The target was a Clostridia 3-deoxy-manno-octulosonate cytidylyltransferase, possibly a single domain of the enzyme. The site spanned helices, strands and connecting loops, and the binder was a 124-residue nanobody. All structures and binding outcomes here were computed, not measured.

Target sequence: MKIIGVIPARYSSSRLPGKPLADIFGKPMIWRVYQQVSQVKSFDEIYVATDDDRIEAVCKQYHMPVLMTGRDTPNHIHRVVVSNSL

Starting nanobody: QVQLQESGGGLEQAGDSLRLSCAASGLTSNSRPTGWFRQAPGKEREFVAYITSIFGSTYYTNSVKGRFTISRDNAKNTVYLQMNSLKPEDTAVYYCARARNGRPLSSPNDDHYWGQGTQVTVSS

Structure prediction before any mutation:
Amino acid sequence: MKIIGVIPARYSSSRLPGKPLADIFGKPMIWRVYQQVSQVKSFDEIYVATDDDRIEAVCKQYHMPVLMTGRDTPNHIHRVVVSNSL
Amino acid sequence: QVQLQESGGGLEQAGDSLRLSCAASGLTSNSRPTGWFRQAPGKEREFVAYITSIFGSTYYTNSVKGRFTISRDNAKNTVYLQMNSLKPEDTAVYYCARARNGRPLSSPNDDHYWGQGTQVTVSS
Repeated sequence: MKIIGVIPARYSSSRLPGKPLADIFGKPMIWRVYQQVSQVKSFDEIYVATDDDRIEAVCKQYHMPVLMTGRDTPNHIHRVVVSNSL
Repeated sequence: QVQLQESGGGLEQAGDSLRLSCAASGLTSNSRPTGWFRQAPGKEREFVAYITSIFGSTYYTNSVKGRFTISRDNAKNTVYLQMNSLKPEDTAVYYCARARNGRPLSSPNDDHYWGQGTQVTVSS
């Protein structure tokens, strides 16, 4: 069994559109969250899950694995652990 | 004892192709990201490419996009780097790296498992 960390991130999720991409001391917020989740040693791999091409592009720029919701499906042989969304 | 063995390095002409292999042994953990870094003389080790194990997502540094392709054969615990359209700037020692946990392989300073390196030399 493999354990996957998933960071949900949506562009339009509230009163702060684009929050995952907000600049926090020179890095996008999603990058900051990814670094903190990466401290969890039990994950075999960690993915950002998003529905927005802008968030996907930033993840690729920073080489953070990303899954597009609705196009990518987690394998049922994996345990998925979802962090708090942004 | 995780061990990574690179092979396939050599001397090539600009415009030629070369394929590197990284065979892993001694694995005690499940799937982890695996990839390649390179170090040119007098420069810091830099990220080249990596592939995730579970979904096979690929990530590349900008200077190699469109020319290099990373792939994997999980049954053989082997990762490949196909290097096409080689340039003199690609001359470096290429190191295979494998993550100890789920961290991305974008930083050479993380505590990864490392191979001993294979030399790639591209003449003009």

Numbering ran sequentially along each chain, without an antibody scheme. Every swap was made in the binder, starting from the best design so far, the incumbent.

## Trial 1

S53→T + G102→D changed two residues whose backbones hydrogen-bonded to the target, S53 (CDR2) to E45 and G102 (CDR3) to F43. Swapping them in was predicted to leave a weaker binder. No reliable pose emerged. The aspartate may have been unwelcome near target D44, although either swap could have been responsible.

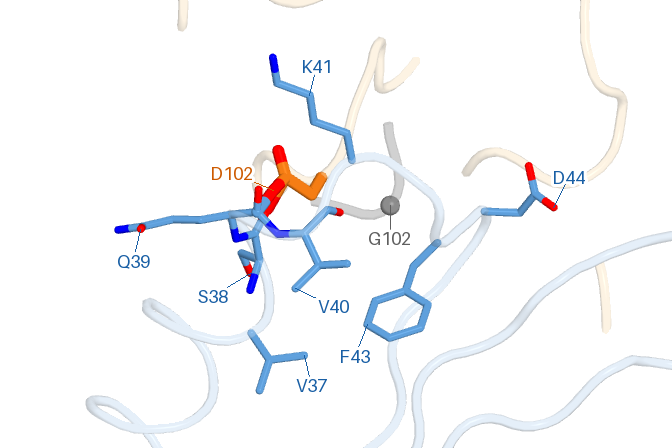
G102→D near target K41, F43 and D44, with the old side chain gray, the new one orange and target residues blue. The close-ups each come from a single predicted structure, whose polar contacts are dashed; only those that persist from model to model count as bonds in the text.

## Trial 2

Y50→T + F55→L replaced two CDR2 aromatics. Y50 lay against target H63 and P65 and bonded to the H63 backbone, while F55 touched target I4, Y47, L67, T73 and P74 and made a backbone bond to Y47. The pair rendered the binder less potent in the prediction. T50 had no stable partner, and L55 reached only target Y47, L67 and D72, suggesting that the smaller side chains covered too little surface.

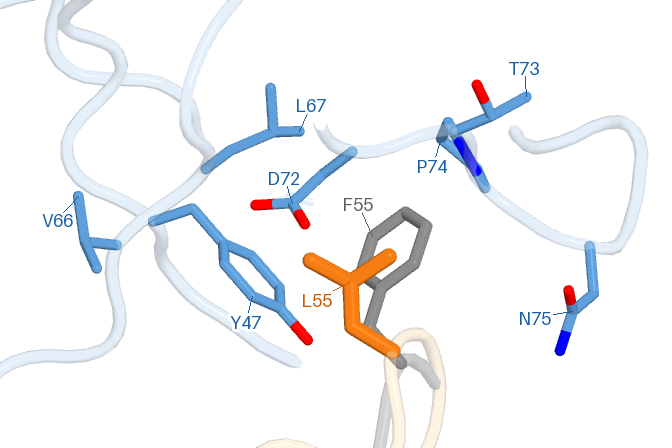
F55→L beside target Y47, L67, D72 and P74.

## Trial 3

S31→D + S53→T altered a CDR1 serine that touched and hydrogen-bonded to target K2, and the serine bonded to target E45. This form was predicted to grip less tightly. D31 bonded to K2 through its backbone, and T53 added side-chain bonds to K2 and E45, but binder F55 lost its bond to target Y47. The new polar contacts may have come at the cost of shifting CDR2.

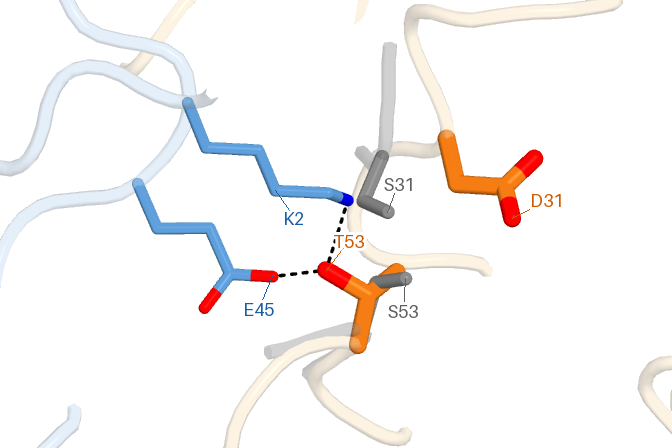
S31→D + S53→T beside target K2 and E45.

## Trial 4

F55→W + G102→K enlarged the ring lying against target I4, Y47 and L67 and the glycine bonded to target F43. The variant was predicted to perform far worse than the incumbent. It had no dependable pose; crowding at either position was plausible, as was repulsion between the new lysine and target K41.

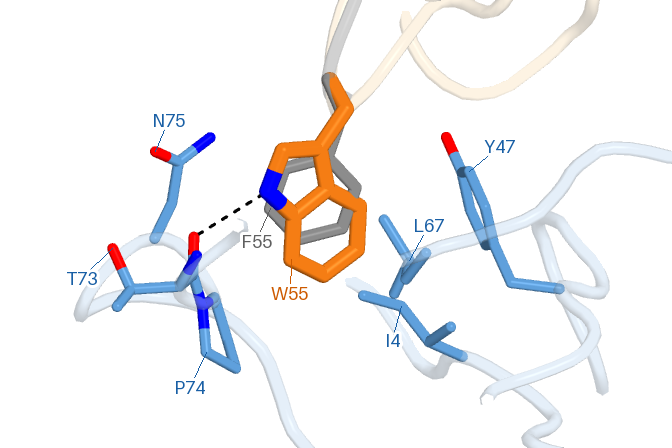
F55→W among target I4, Y47, L67 and P74.

## Trial 5

I54→L + G102→Y changed the same glycine and CDR2's I54, which touched target K2, I4, E45 and H78 and made a backbone bond to E45. There was reason to expect weaker binding. No convincing pose was found. Leucine might have suited a strand-like backbone less well than β-branched isoleucine, or the tyrosine might have lacked room.

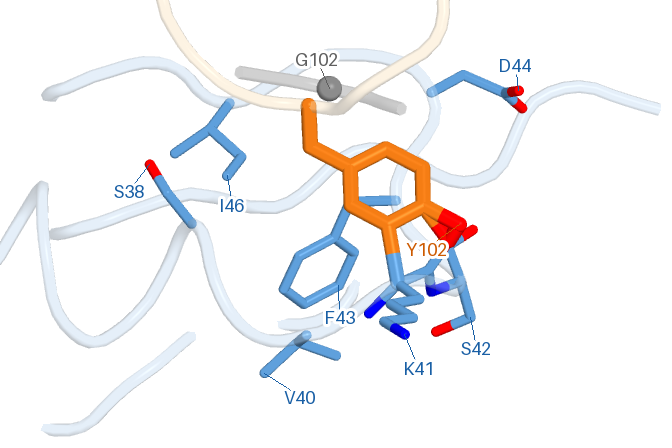
G102→Y near target S38, K41, F43 and I46.

## Trial 6

Y50→E + I54→A replaced the ring against target H63 and P65 and the branched side chain against target K2 and I4. Judged against the incumbent, the pair conferred greatly diminished predicted binding. The complex could not be modelled confidently, perhaps because both swaps removed nonpolar surface and one added a charge.

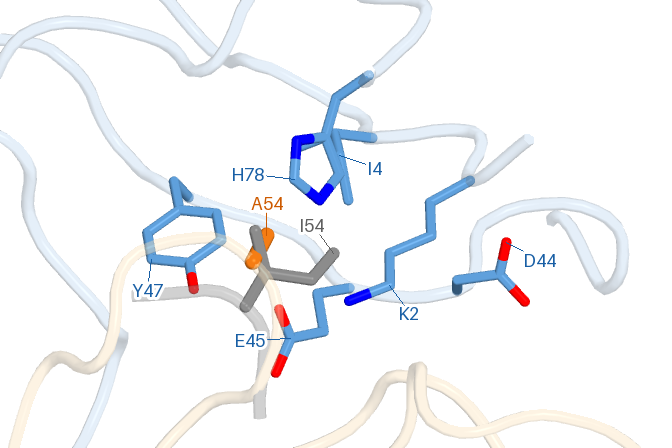
I54→A near target K2, I4, E45 and H78.

## Trial 7

Y50→I + Y59→H changed the tyrosine at target H63 and another in CDR2, which touched target H63, M64 and P65 and bonded to the V66 backbone. Swapping them in was expected to leave a weaker binder. I50 made no lasting contact, and H59 met target K60 and P65 without the V66 bond. Hydrophobicity alone apparently did not give position 50 enough reach.

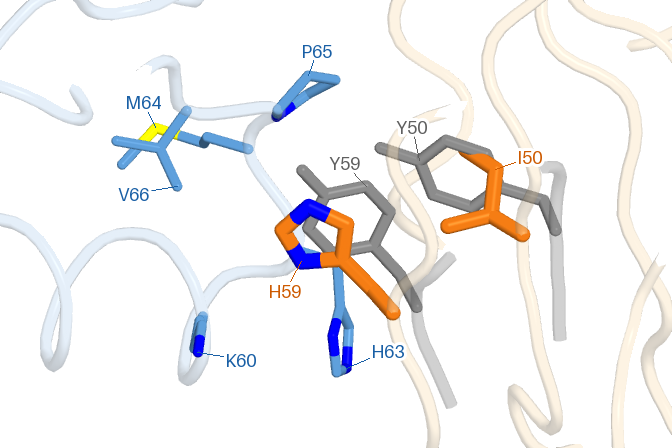
Y59→H + Y50→I beside target K60, H63, P65 and V66.

## Trial 8

Y50→W + I54→K revisited the residues covering target H63 and P65 and target K2 and I4, respectively. The swaps rendered the modelled binder less potent. W50 preserved the packing but not the hydrogen bond, whereas K54 retained only its backbone bond to target E45. Lost packing at 54 was a plausible cause, though tryptophan's bulk could not be excluded.

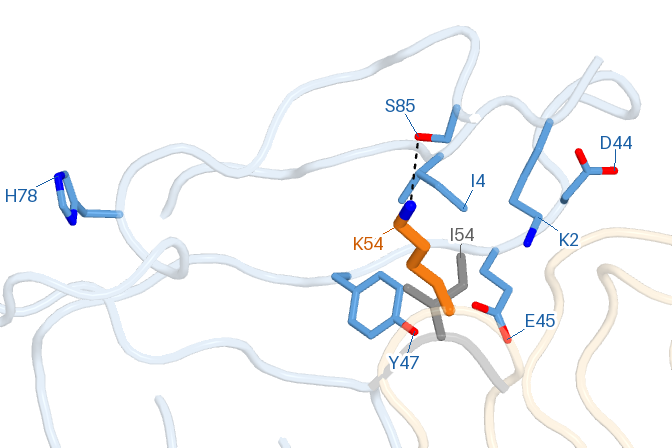
I54→K near target K2, I4, D44 and E45.

## Trial 9

Y50→F + P104→I removed the hydroxyl from the tyrosine bonded to target H63 and replaced a CDR3 proline resting on target Y34. This form was predicted to grip more tightly and became the incumbent. F50 still lay against target H63 and P65, and I104 bridged target Y34 and H63. The added nonpolar contact may have outweighed the missing hydrogen bond.

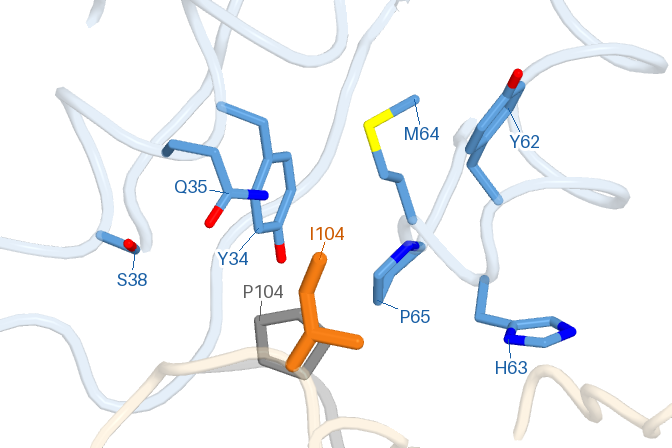
P104→I beside target Y34, H63 and M64.

## Trial 10

S57→L + G102→P changed a CDR2 serine that only grazed target Y47 and V66, and the glycine bonded to target F43. The variant was predicted to outperform the incumbent and replaced it. L57 settled against target Y47, P65, V66 and L67, although binder F50 lost P65. P102 exchanged the backbone bond for packing with target K41, F43 and I46. Leucine probably filled an underused hydrophobic patch, and compact proline may have stiffened CDR3.

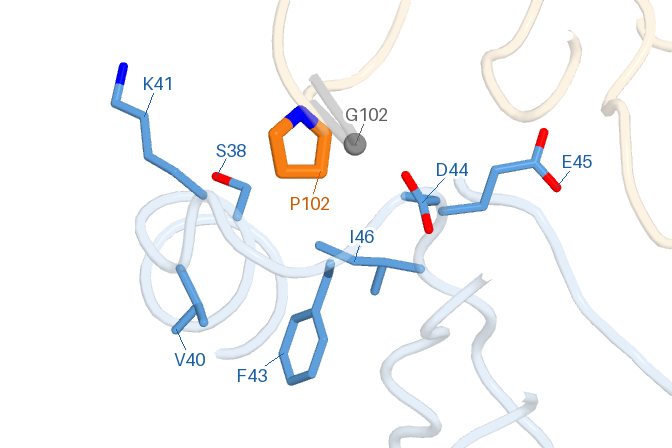
G102→P beside target K41, F43 and I46.

## Trial 11

S53→A + H112→D altered the serine whose backbone bonded to target E45 and a CDR3 histidine with no persistent target contact. There was reason to expect stronger binding, and both swaps were kept. A53 preserved the bond, D112 remained off the interface, and binder N101 regained contact with target K41. These small changes did not clearly explain the gain.

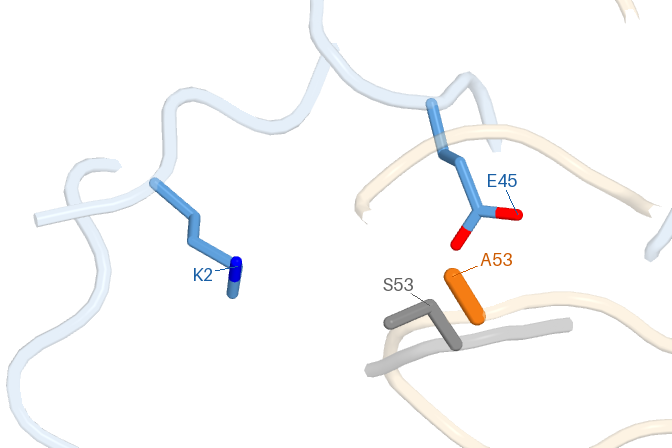
S53→A beside target K2 and E45.

## Trial 12

A53→S + I104→P restored two starting residues. A53 had bonded to target E45, and I104 had touched target Y34, H63 and M64. Judged against the incumbent, the reversions conferred diminished predicted binding. S53 kept the backbone bond, but P104 did not reach target H63, and binder S106 lost its bond to it. A looser hold on that histidine was a likely contributor.

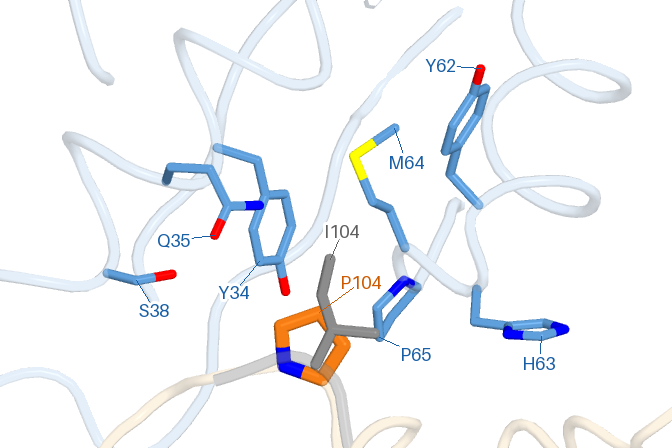
I104→P beside target Y34, H63 and M64.

## Trial 13

P33→T + Y59→S replaced a CDR1 proline against target E45 and the tyrosine that touched target K60, H63 and P65 and bonded to V66. Swapping them in was predicted to leave about as good a binder, and the incumbent stayed. T33 bonded to E45 through backbone and side chain, and S59 bonded to H63, which binder S106 ceased to do. The new bonds may have offset the loss of the ring.

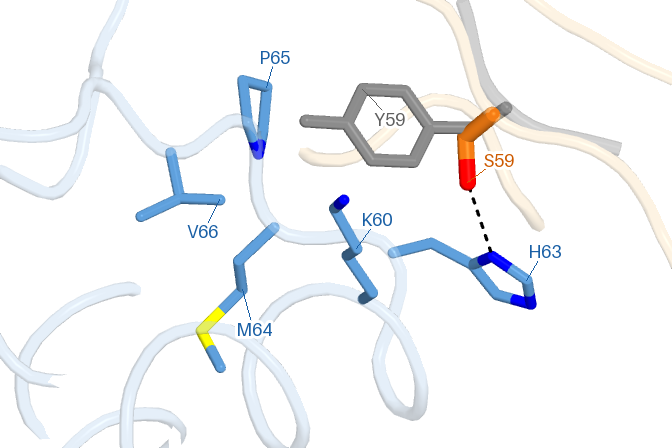
Y59→S beside target K60, H63, P65 and V66.

## Trial 14

A53→S + P102→G reverted the alanine bonded to target E45 and the proline resting on target K41 and I46. The pair rendered the binder less potent in the calculation. S53 kept its bond and G102 recovered the one to target F43, but the proline's packing disappeared, as did binder F55's contact with target I4. Packing or rigidity at 102 may have mattered more than the bond, though A53→S again confounded the comparison.

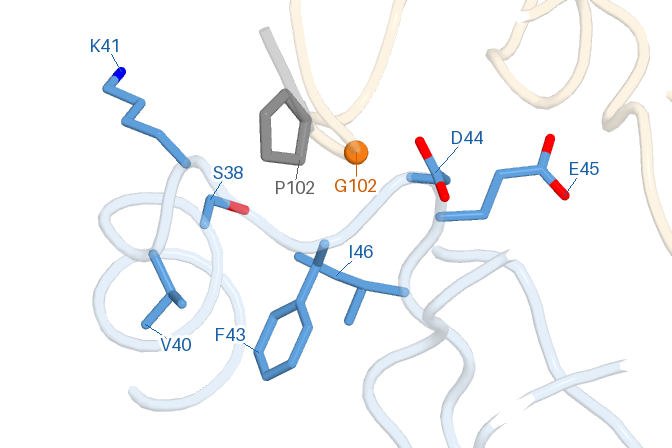
P102→G beside target K41, F43 and I46.

## Trial 15

I54→R + F55→S replaced the neighbouring hydrophobes that together covered target K2, I4, E45, Y47, L67 and P74. This form was predicted to grip far less tightly. No credible pose remained, consistent with a need for nonpolar side chains over this part of the target's strands.

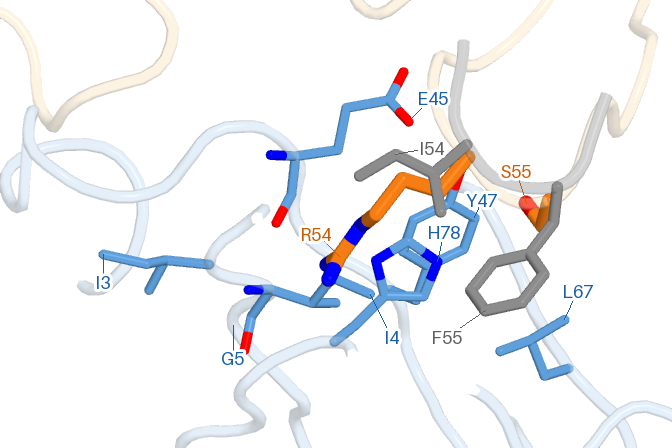
F55→S + I54→R, laid onto the earlier design's pose, near target I4, E45, Y47 and L67.

## Trial 16

P102→N + S106→T changed the proline against target K41 and I46 and a CDR3 serine that touched and bonded to target H63. The variant was predicted to perform worse than the incumbent. N102 touched target S38 and I46 and bonded to the V40 and F43 backbones. However, T106 kept only its packing, and binder N101 lost target K41. The new bonds apparently did not repay these losses or the loss of proline's rigidity.

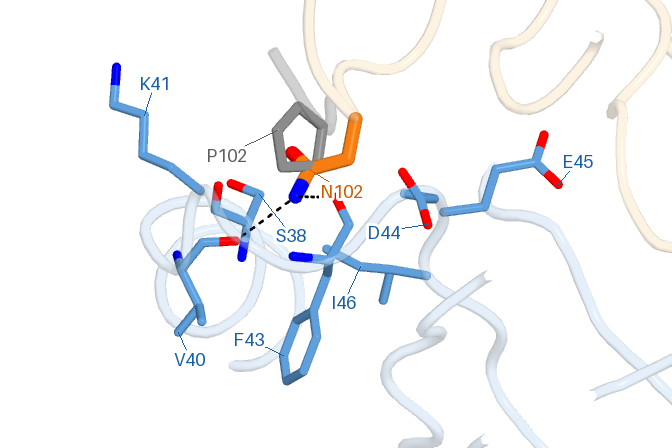
P102→N beside target S38, V40, F43 and I46.

## Trial 17

P33→H + T52→D changed the proline on target E45 and a CDR2 threonine that bonded to target Y47 and touched Y47 and P65. There was reason to expect much weaker binding. No trustworthy pose resulted. Aspartate may have placed a partly buried charge near E45, or histidine may have been too large where threonine had fitted.

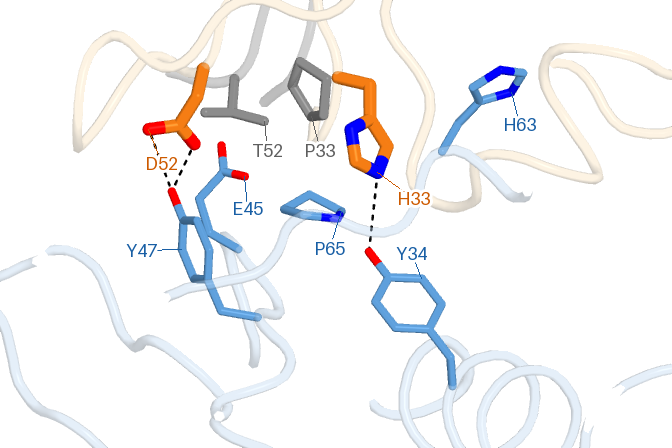
T52→D + P33→H near target E45, Y47 and P65.

## Trial 18

R32→D + R103→Q removed a CDR1 arginine against target D44 and a CDR3 arginine that scarcely met target S38. Judged against the incumbent, the pair conferred diminished predicted binding. D32 formed a salt bridge with target K2, and Q103 a backbone bond to target Y34. Meanwhile, binder S31, F55 and I104 lost target D44, I4 and H63, respectively, suggesting a shift that cost more than the salt bridge supplied.

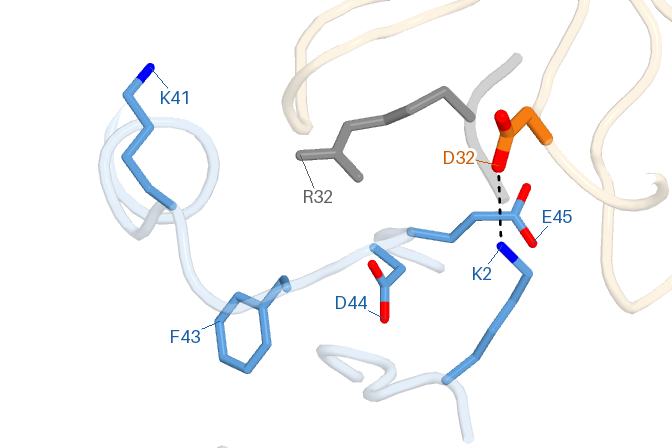
R32→D near target K2, D44 and E45.

## Trial 19

S31→L + I54→P replaced the serine now touching target D44 and the isoleucine that touched target K2, I4 and E45 and bonded to E45. Swapping them in was predicted to leave a far weaker binder. There was no reliable pose. Proline lacks a backbone NH and could have broken the E45 bond, although leucine might also have suited the acidic D44 surface poorly.

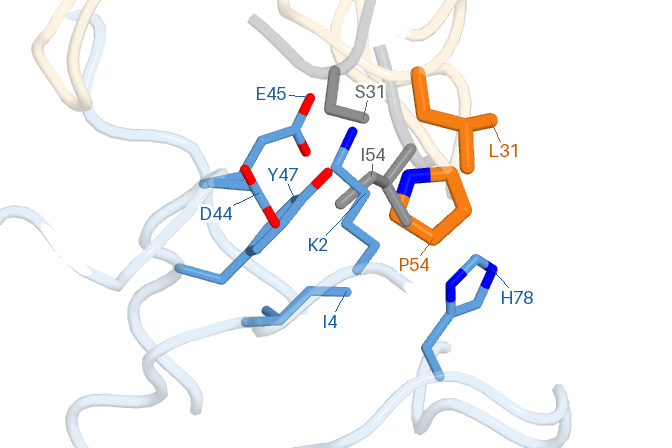
I54→P + S31→L near target K2, I4, D44 and E45.

## The resulting design and the target's preferences

The best design came from trial 11 and carried Y50→F + S53→A + S57→L + G102→P + P104→I + H112→D. It was predicted to bind far better than the starting nanobody, with a confidently modelled interface.

Final sequence: QVQLQESGGGLEQAGDSLRLSCAASGLTSNSRPTGWFRQAPGKEREFVAFITAIFGLTYYTNSVKGRFTISRDNAKNTVYLQMNSLKPEDTAVYYCARARNPRILSSPNDDDYWGQGTQVTVSS

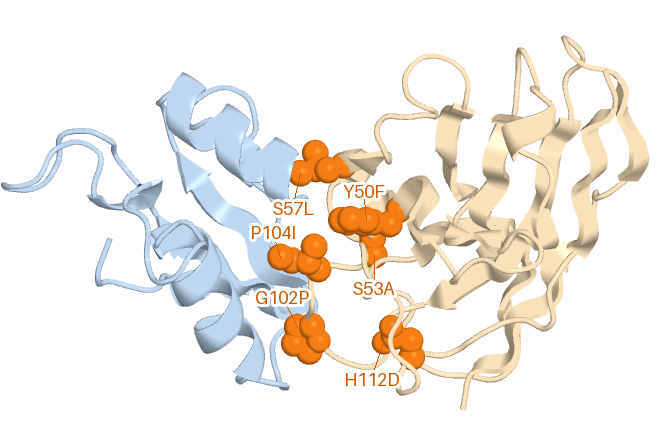
The final complex, with the target pale blue, the binder pale orange and side chains differing from the start shown as orange spheres.

Because swaps came in pairs, preferences at single positions remained inferences. In CDR2, the predictions favored hydrophobic I54, F55 and L57 over the target's I4, Y47 and L67, secured by backbone bonds to target E45 and Y47. They also favored retaining T52, a small residue at binder position 53, and phenylalanine at 50 against target H63. Binder Y59 appeared replaceable, at least alongside P33→T.

In CDR3, the predictions favored compact proline at 102 against target K41 and I46, isoleucine at 104 spanning target Y34, H63 and M64, and serine at 106 bonded to target H63. They argued against replacing binder I54 or F55, removing the ring at 50, placing an acid at 52, putting charged or bulky residues at 102, and gaining polar bonds at the expense of nonpolar packing.